Side-chain changes in a minibinder against an Anaerocolumna protein

The target is the glycosyl hydrolase family 98 putative carbohydrate-binding module domain-containing protein from Anaerocolumna.

Target sequence, possibly a single domain: MERTQLLFRTAPGSQALSGGTTTTLTSDFPNGIAVFHYPIIRILFGNRTSSGSSVTFNLIMLQGPELIGRLDSVTLSPGESFTRTYEVPGLALIIDASNNGTSDSYVDAFLYGFGPNKDWNC

Starting binder sequence: SNMTEKEIEELAYEPEVVKKLISYFKDKGYDLSNFDDFFDAADVIMKEGTPDQLNVFMAILDLVENDKELFIKLLKEQ

Folding the sequences together gives this model.
């Protein structure tokens, strides 16, 4: 049986992003969200209908403290959502969000992992 | 502990199983066709959803990613 686990979510009820700012949504995890046990991950991003500006989400791979690449970059207008599944070889992920306008926006981000490995011994 | 891929995958994608989760949320006051309700329901699943409900929610996300027309059809049938 495959296990799905919630690895990260923004604060319940959405997270406010001031106009023109870039926020690291995963900032409570300075080394990123550990994903090396999960061969597959899925994200769910949303920009709430009450938002005033589009938001660009970046899904970034870390190895230790080093930023090693960007897995995806998604721009969502108010009322838009995005979900996608990734095969991830990296150790950790961070998510940042840039508010592209001058009005506040309100966002949600969820990160799910699929696994871990079915075998415990080896 | 090894399961066939058949056992793991088939139940969560059955249209009647997906519709059951849609109805479950509708009964709790969440309309999954409404944008804000969809994200509120994702939070409910994490807080109190059963493992089966989480798997079905993941199938819904797969439909949204890969077959949104089918998901919209299933929403209308509830």
């Amino acid at each position: 049986m495959e296990r799905t686990q919630l690895l990260f979510r923004t604060a319940p009820g959405s997270q406010a992003l001031s106009g023109g700012t870039t926020t690291t949504l995963t900032s409570d995890f300075p080394n990123g969200i550990a994903v090396f046990h999960y061969p597959i991950i899925r994200i769910l991003f949303g920009n709430r209908t009450s938002s005033g500006s589009s938001v660009t989400f970046n899904l970034i791979m870390l190895q230790g403290p080093e930023l090693i690449g960007r897995l995806d970059s998604v721009t969502l207008s108010p009322g838009e959502s995005f979900t996608r599944t990734y095969e991830v070889p990296g150790l950790a992920l961070i998510i940042d969000a840039s508010n592209n306008g001058t009005s506040d926006s309100y966002v949600d981000a969820f990160l799910y992992g699929f696994g871990p490995n079915k075998d415990w011994n080896c | 502990s090894n399961m066939t891929e058949k056992e793991i995958e088939e139940l969560a994608y059955e249209p009647e199983v997906v519709k059951k989760l849609i109805s479950y949320f509708k009964d709790k006051g969440y309309d999954l066709s409404n944008f804000d309700d969809f994200f509120d329901a994702a939070d409910v699943i994490m807080k109190e959803g059963t493992p089966d409900q989480l798997n079905v929610f993941m199938a819904i996300l797969d439909l949204v990613e890969n077959d949104k027309e089918l998901f919209i059809k299933l929403l209308k049938e509830q």

All structures and binding effects described here are predicted by computation, and none has been measured.

1. F35->M + A42->F + M46->F, compared with the starting design, is predicted to reduce affinity. Binder F35 lies against target G46 through T49 and G79 through S81, whereas methionine keeps only R48, G79 and S81. The new F42 reaches target L44 and Y112, apparently without making up the loss. The starting sequence remains the working design.

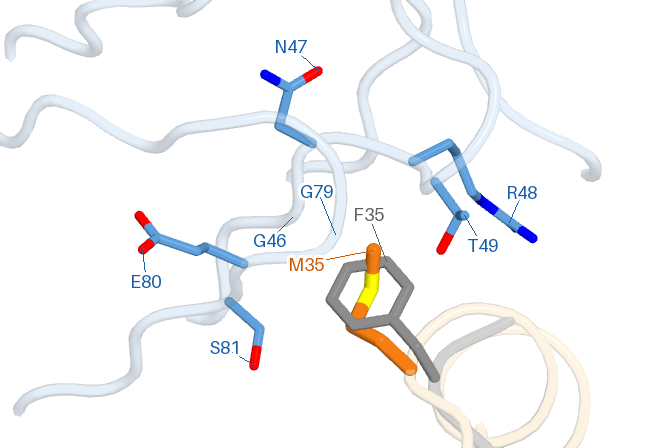
F35->M beside target R48, G79 and S81, with the old side chain gray, the new one orange and target residues blue. Throughout, dashed lines are the polar contacts of just the one model drawn; the description keeps to bonds found in a majority of the models.

2. The sequence containing F35->D + M58->F + D62->Y is expected to bind more loosely and is set aside. Binder D35 hydrogen-bonds to target S81, but the binder shifts, position 58 loses its backbone hydrogen bond to target R42, and Y62 cannot keep the salt bridge to that arginine.

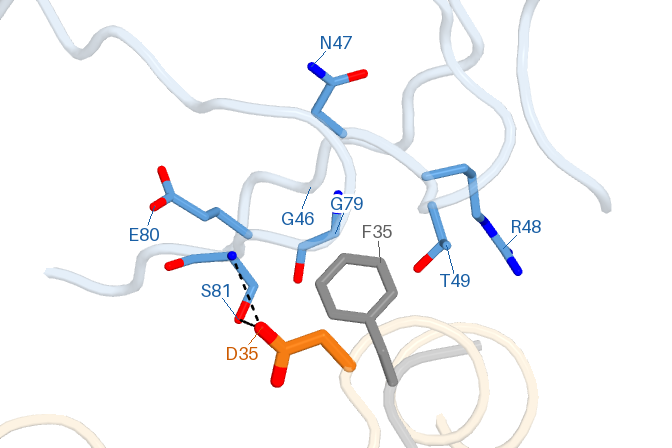
F35->D near target R48, G79 and S81.

3. Within the binder, I8->L + I45->L + M58->K greatly decreases predicted affinity and is dropped. No reliable bound arrangement emerges. Of these positions only 58 has steady target contact beforehand, so a charge beside target Y112 and F114 is a plausible cause.

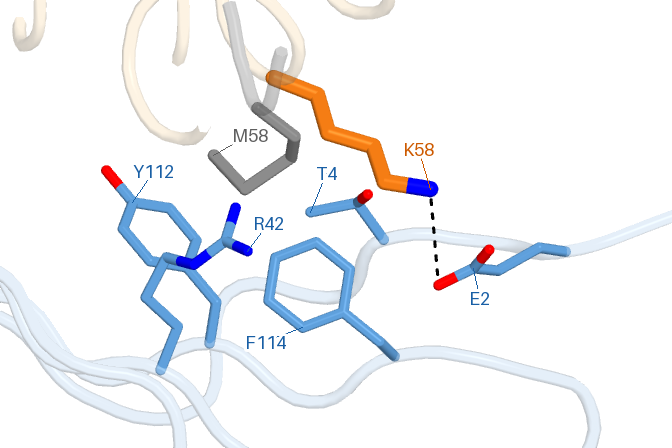
M58->K with target T4, R42, Y112 and F114.

4. The computed affinity of the D27->E + F35->N + M58->T variant comes out ahead. Binder N35 trades broad aromatic packing for hydrogen bonds to target S81 and the G79 backbone, which may suit this polar patch. The smaller T58 still meets target T4 and Y112, and E27 has no lasting target contact. The contributions cannot be separated, and all three changes enter the working design.

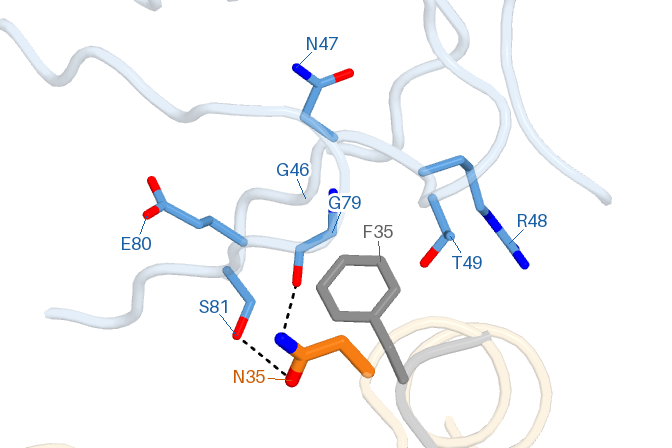
F35->N beside target G79, E80 and S81.

5. N35->F + E65->K + L70->K appears to impair modelled binding severely, leaving no dependable complex, and is discarded. Phenylalanine cannot make the side-chain hydrogen bonds of binder N35. Lysine at 65 replaces a glutamate that bonds to target T85 and rests against target R84, where a positive charge may be repelled.

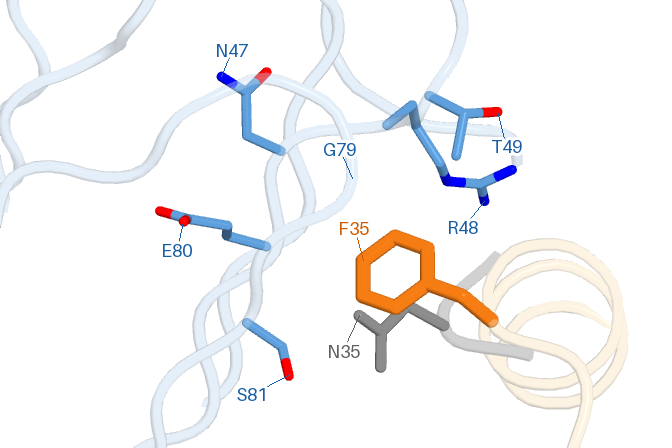
N35->F near target G79, E80 and S81.

6. E5->R + D62->F + E65->N is predicted to reduce affinity sharply relative to the working design, and is not kept. The binder's placement becomes uncertain. The replaced acids lie against target R3, R42 and R84 respectively, suggesting a loss of charge complementarity.

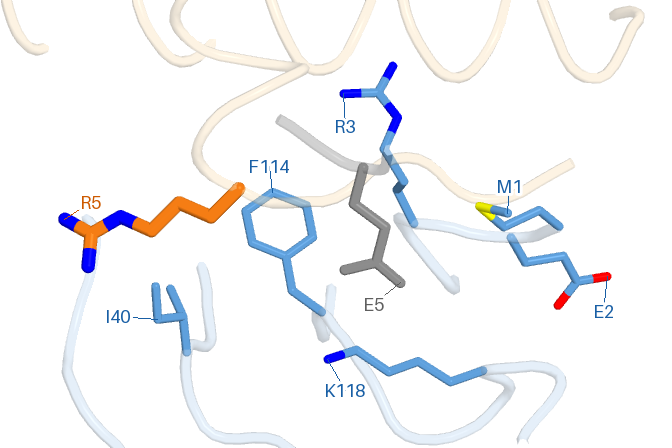
E5->R laid onto the earlier design's pose, near target M1, E2 and R3.

7. The sequence containing E9->D + A12->M + E65->M is expected to bind far more loosely and is set aside. Binder D9 preserves the salt bridge to target R3, and M12 makes no steady contact. M65 rests on target T83 and gives up the hydrogen bonds to T85, the likeliest source of the decline.

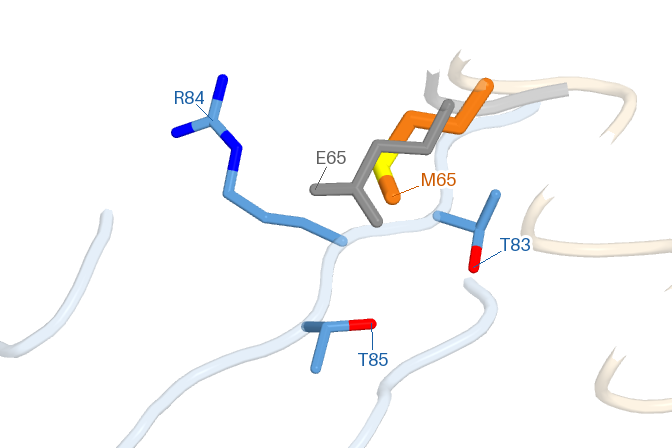
E65->M beside target T83, R84 and T85.

8. The lone change D36->I greatly decreases computed affinity, so aspartate stays. Binder D36 hydrogen-bonds to target T49 and, through its own backbone, to target R48. With isoleucine no convincing complex forms, suggesting that this target loop needs a polar partner.

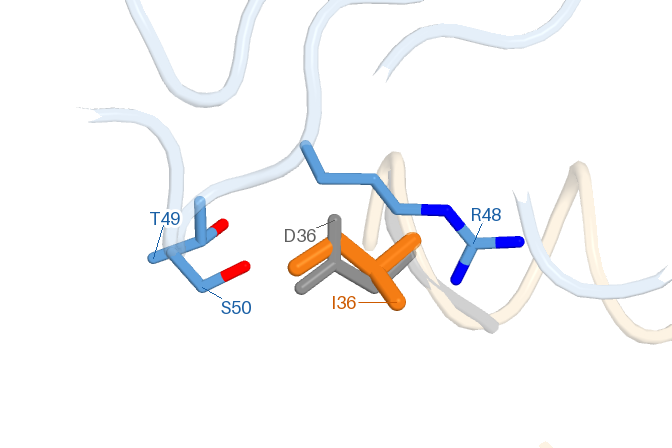
D36->I laid onto the earlier design's pose, beside target R48, T49 and S50.

9. The predicted affinity of D36->P + F38->W + E65->Q comes out far behind, and the variant is dropped. It has no settled position on the target. Proline cannot supply aspartate's hydrogen bonds to target T49, though extra bulk at target L44 or the lost charge near target R84 could also contribute.

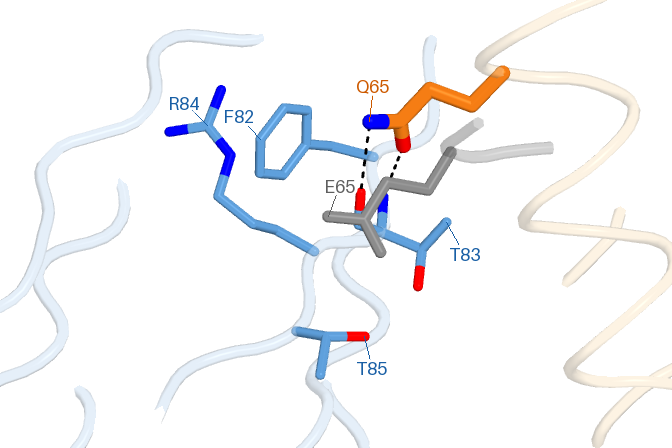
E65->Q with target T83, R84 and T85.

10. M3->R + N55->T + T58->V appears to impair modelled binding and is not adopted. Binder position 55 loses contact with target R3, while the new arginine finds no stable partner. V58 adds packing against target F114 but lacks threonine's hydroxyl. The contacts alone do not clearly explain the decline.

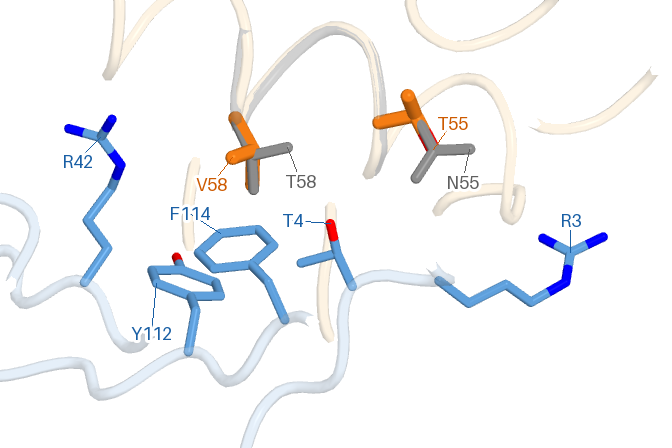
T58->V + N55->T near target R3, T4, Y112 and F114.

11. V64->I, compared with the working design, is predicted to enhance affinity and is carried forward. Both side chains touch target T83, and the extra carbon may fill that space better. Elsewhere binder N35, D43 and F57 gain packing against target G79, P12 and L44 respectively, so part of the benefit may be indirect.

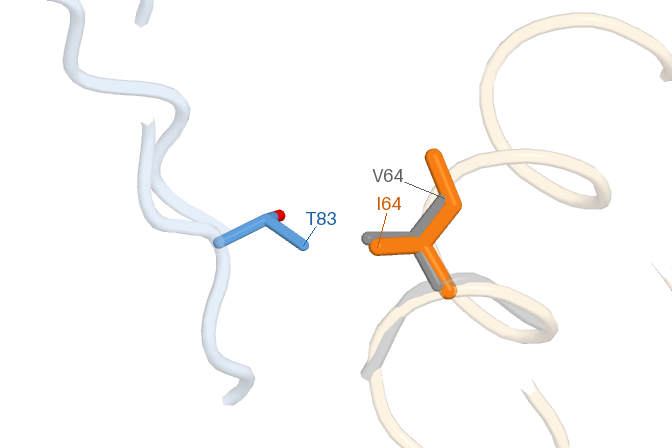
V64->I beside target T83.

12. The sequence containing L54->A + N55->Q + F57->S is expected to bind much more loosely and is discarded. No trustworthy arrangement is found. Shrinking binder L54 and F57 probably strips nonpolar packing from target T4, Y112 and L44, and glutamine may disturb the hydrogen bond from binder N55 to target T4.

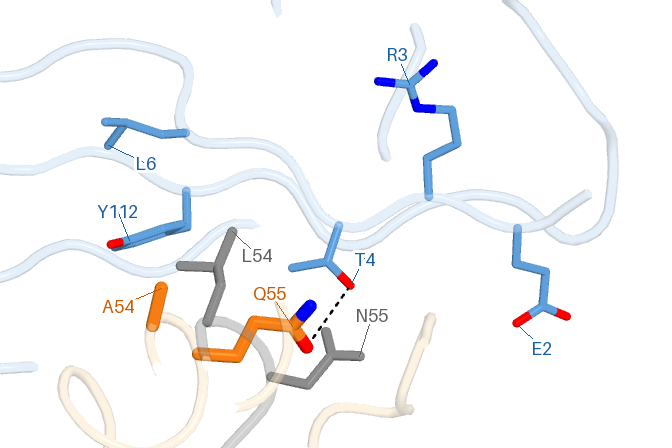
L54->A + N55->Q near target T4, L6 and Y112.

13. Within the binder, F39->I + P51->A + L70->E increases predicted affinity, and all three changes join the working design. I39 keeps target L44, G46, D108 and F110, releases F45 and S81, and gains R48. A branched aliphatic group may fit here better than a ring. However, binder A51 drops a contact with target E2, and neither it nor the noncontacting E70 can be excluded as the cause.

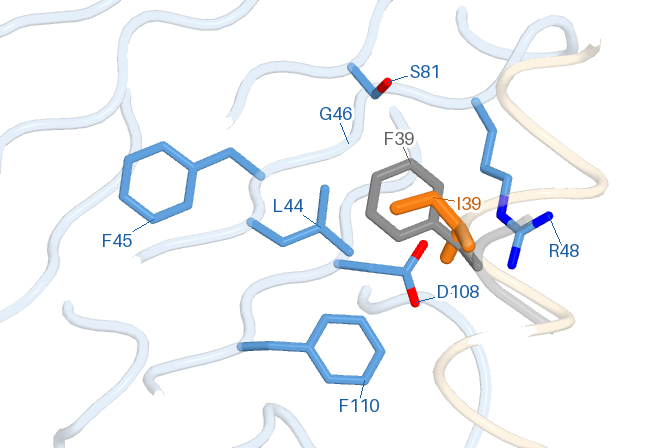
F39->I among target L44, G46, R48, D108 and F110.

14. The computed affinity of the D36->E variant comes out about even with the working design, which keeps D36. Glutamate preserves the hydrogen bonds to target T49, although the backbone bond to target R48 is lost. Read alongside variant 8, this suggests that polar bonding matters more here than exact length.

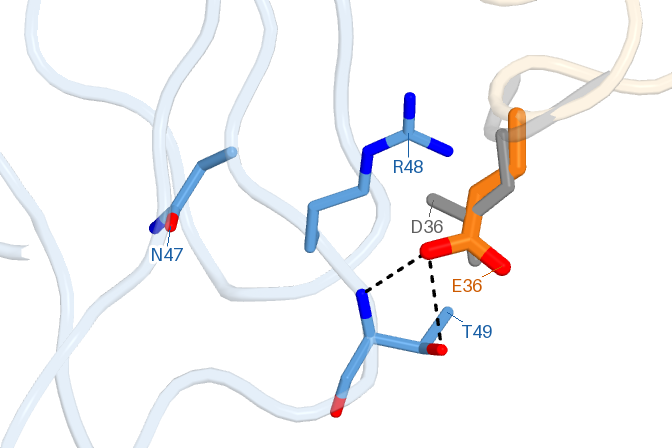
D36->E beside target N47, R48 and T49.

15. F38->L + L54->F + E65->K appears to impair modelled binding greatly and is set aside. Binder L38 loses target L44, while F54 retains leucine's partners. K65 bonds to the backbone of target T83 instead of T85 and brings its charge close to target R84. Lost packing and repulsion probably both contribute.

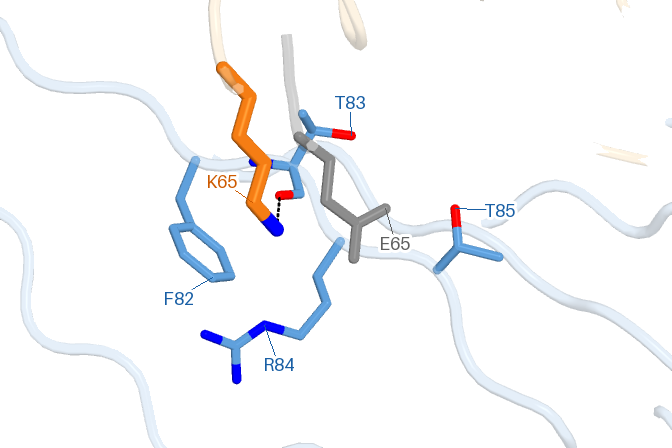
E65->K beside target T83, R84 and T85.

16. D36->E + D40->Q + D62->E is predicted to reduce affinity steeply and is not kept. Neutral Q40 loses the salt bridge to target R48, and binder I39 loses contact with target G46 and R48, although E62 gains a bridge to target R42. Since D36->E alone is tolerated, the missing charge at 40 is the leading suspect.

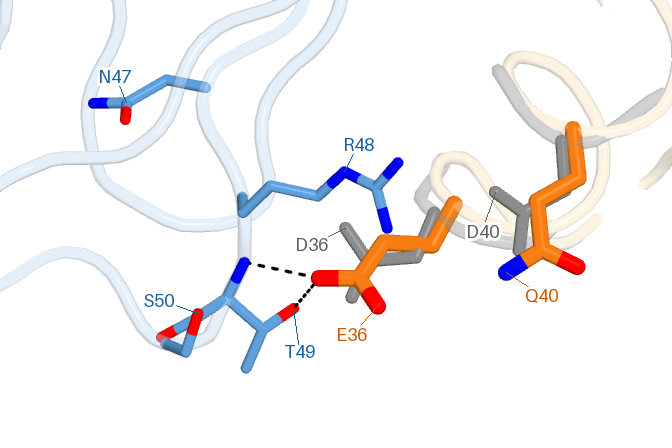
D36->E + D40->Q near target R48 and T49.

17. The sequence containing Y13->F + L61->E + E65->M is expected to bind far more loosely and is dropped. The binder shifts, and its E61 forms polar bonds with target R42, T83 and Y112 but leaves L44. Those bonds may not repay the cost of taking a carboxylate out of water. Binder M65 again forfeits the hydrogen bonds to target T85.

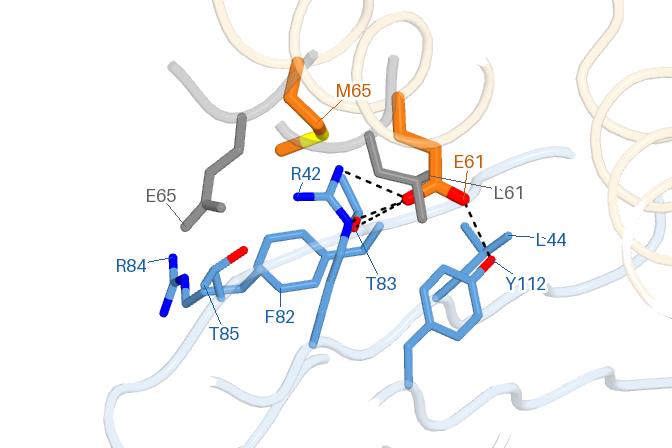
L61->E + E65->M among target R42, L44, T83, T85 and Y112.

The best design is variant 13, which carries D27->E + F35->N + F39->I + P51->A + M58->T + V64->I + L70->E and is predicted to bind far better than the start.

Final binder sequence: SNMTEKEIEELAYEPEVVKKLISYFKEKGYDLSNNDDFIDAADVIMKEGTADQLNVFTAILDLIENDKEEFIKLLKEQ

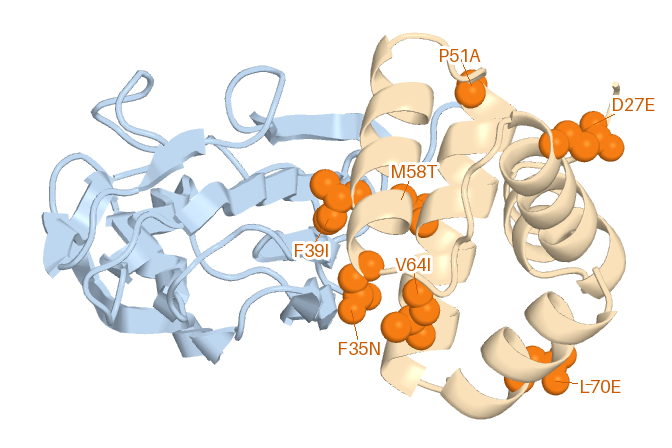
The final complex, with the target pale blue, the binder pale orange and side chains that differ from the start as orange spheres.

The predictions favor a binder whose third and fourth helices lay nonpolar side chains across the target's strands. Binder F38, I39, F57 and L61 gather on target L44, L54 meets target Y112, and I64 covers target T83. Isoleucine at 64 is the only gain traced to a single change. Asparagine at 35, bonding to target G79 and S81, isoleucine at 39, and threonine at 58, bonding to target T4 in the final complex, are favored in combination with other changes.

Around this center, the predictions favor acidic binder residues: aspartate or glutamate at 36 for target T49, aspartate at 40 for target R48, and glutamate at 65 for target R84 and T85. They argue directly against isoleucine at 36. On the less certain evidence of combined changes, they also disfavor replacing E65, neutralizing D40, shrinking L54 and F57, or putting a charge at 58 or 61.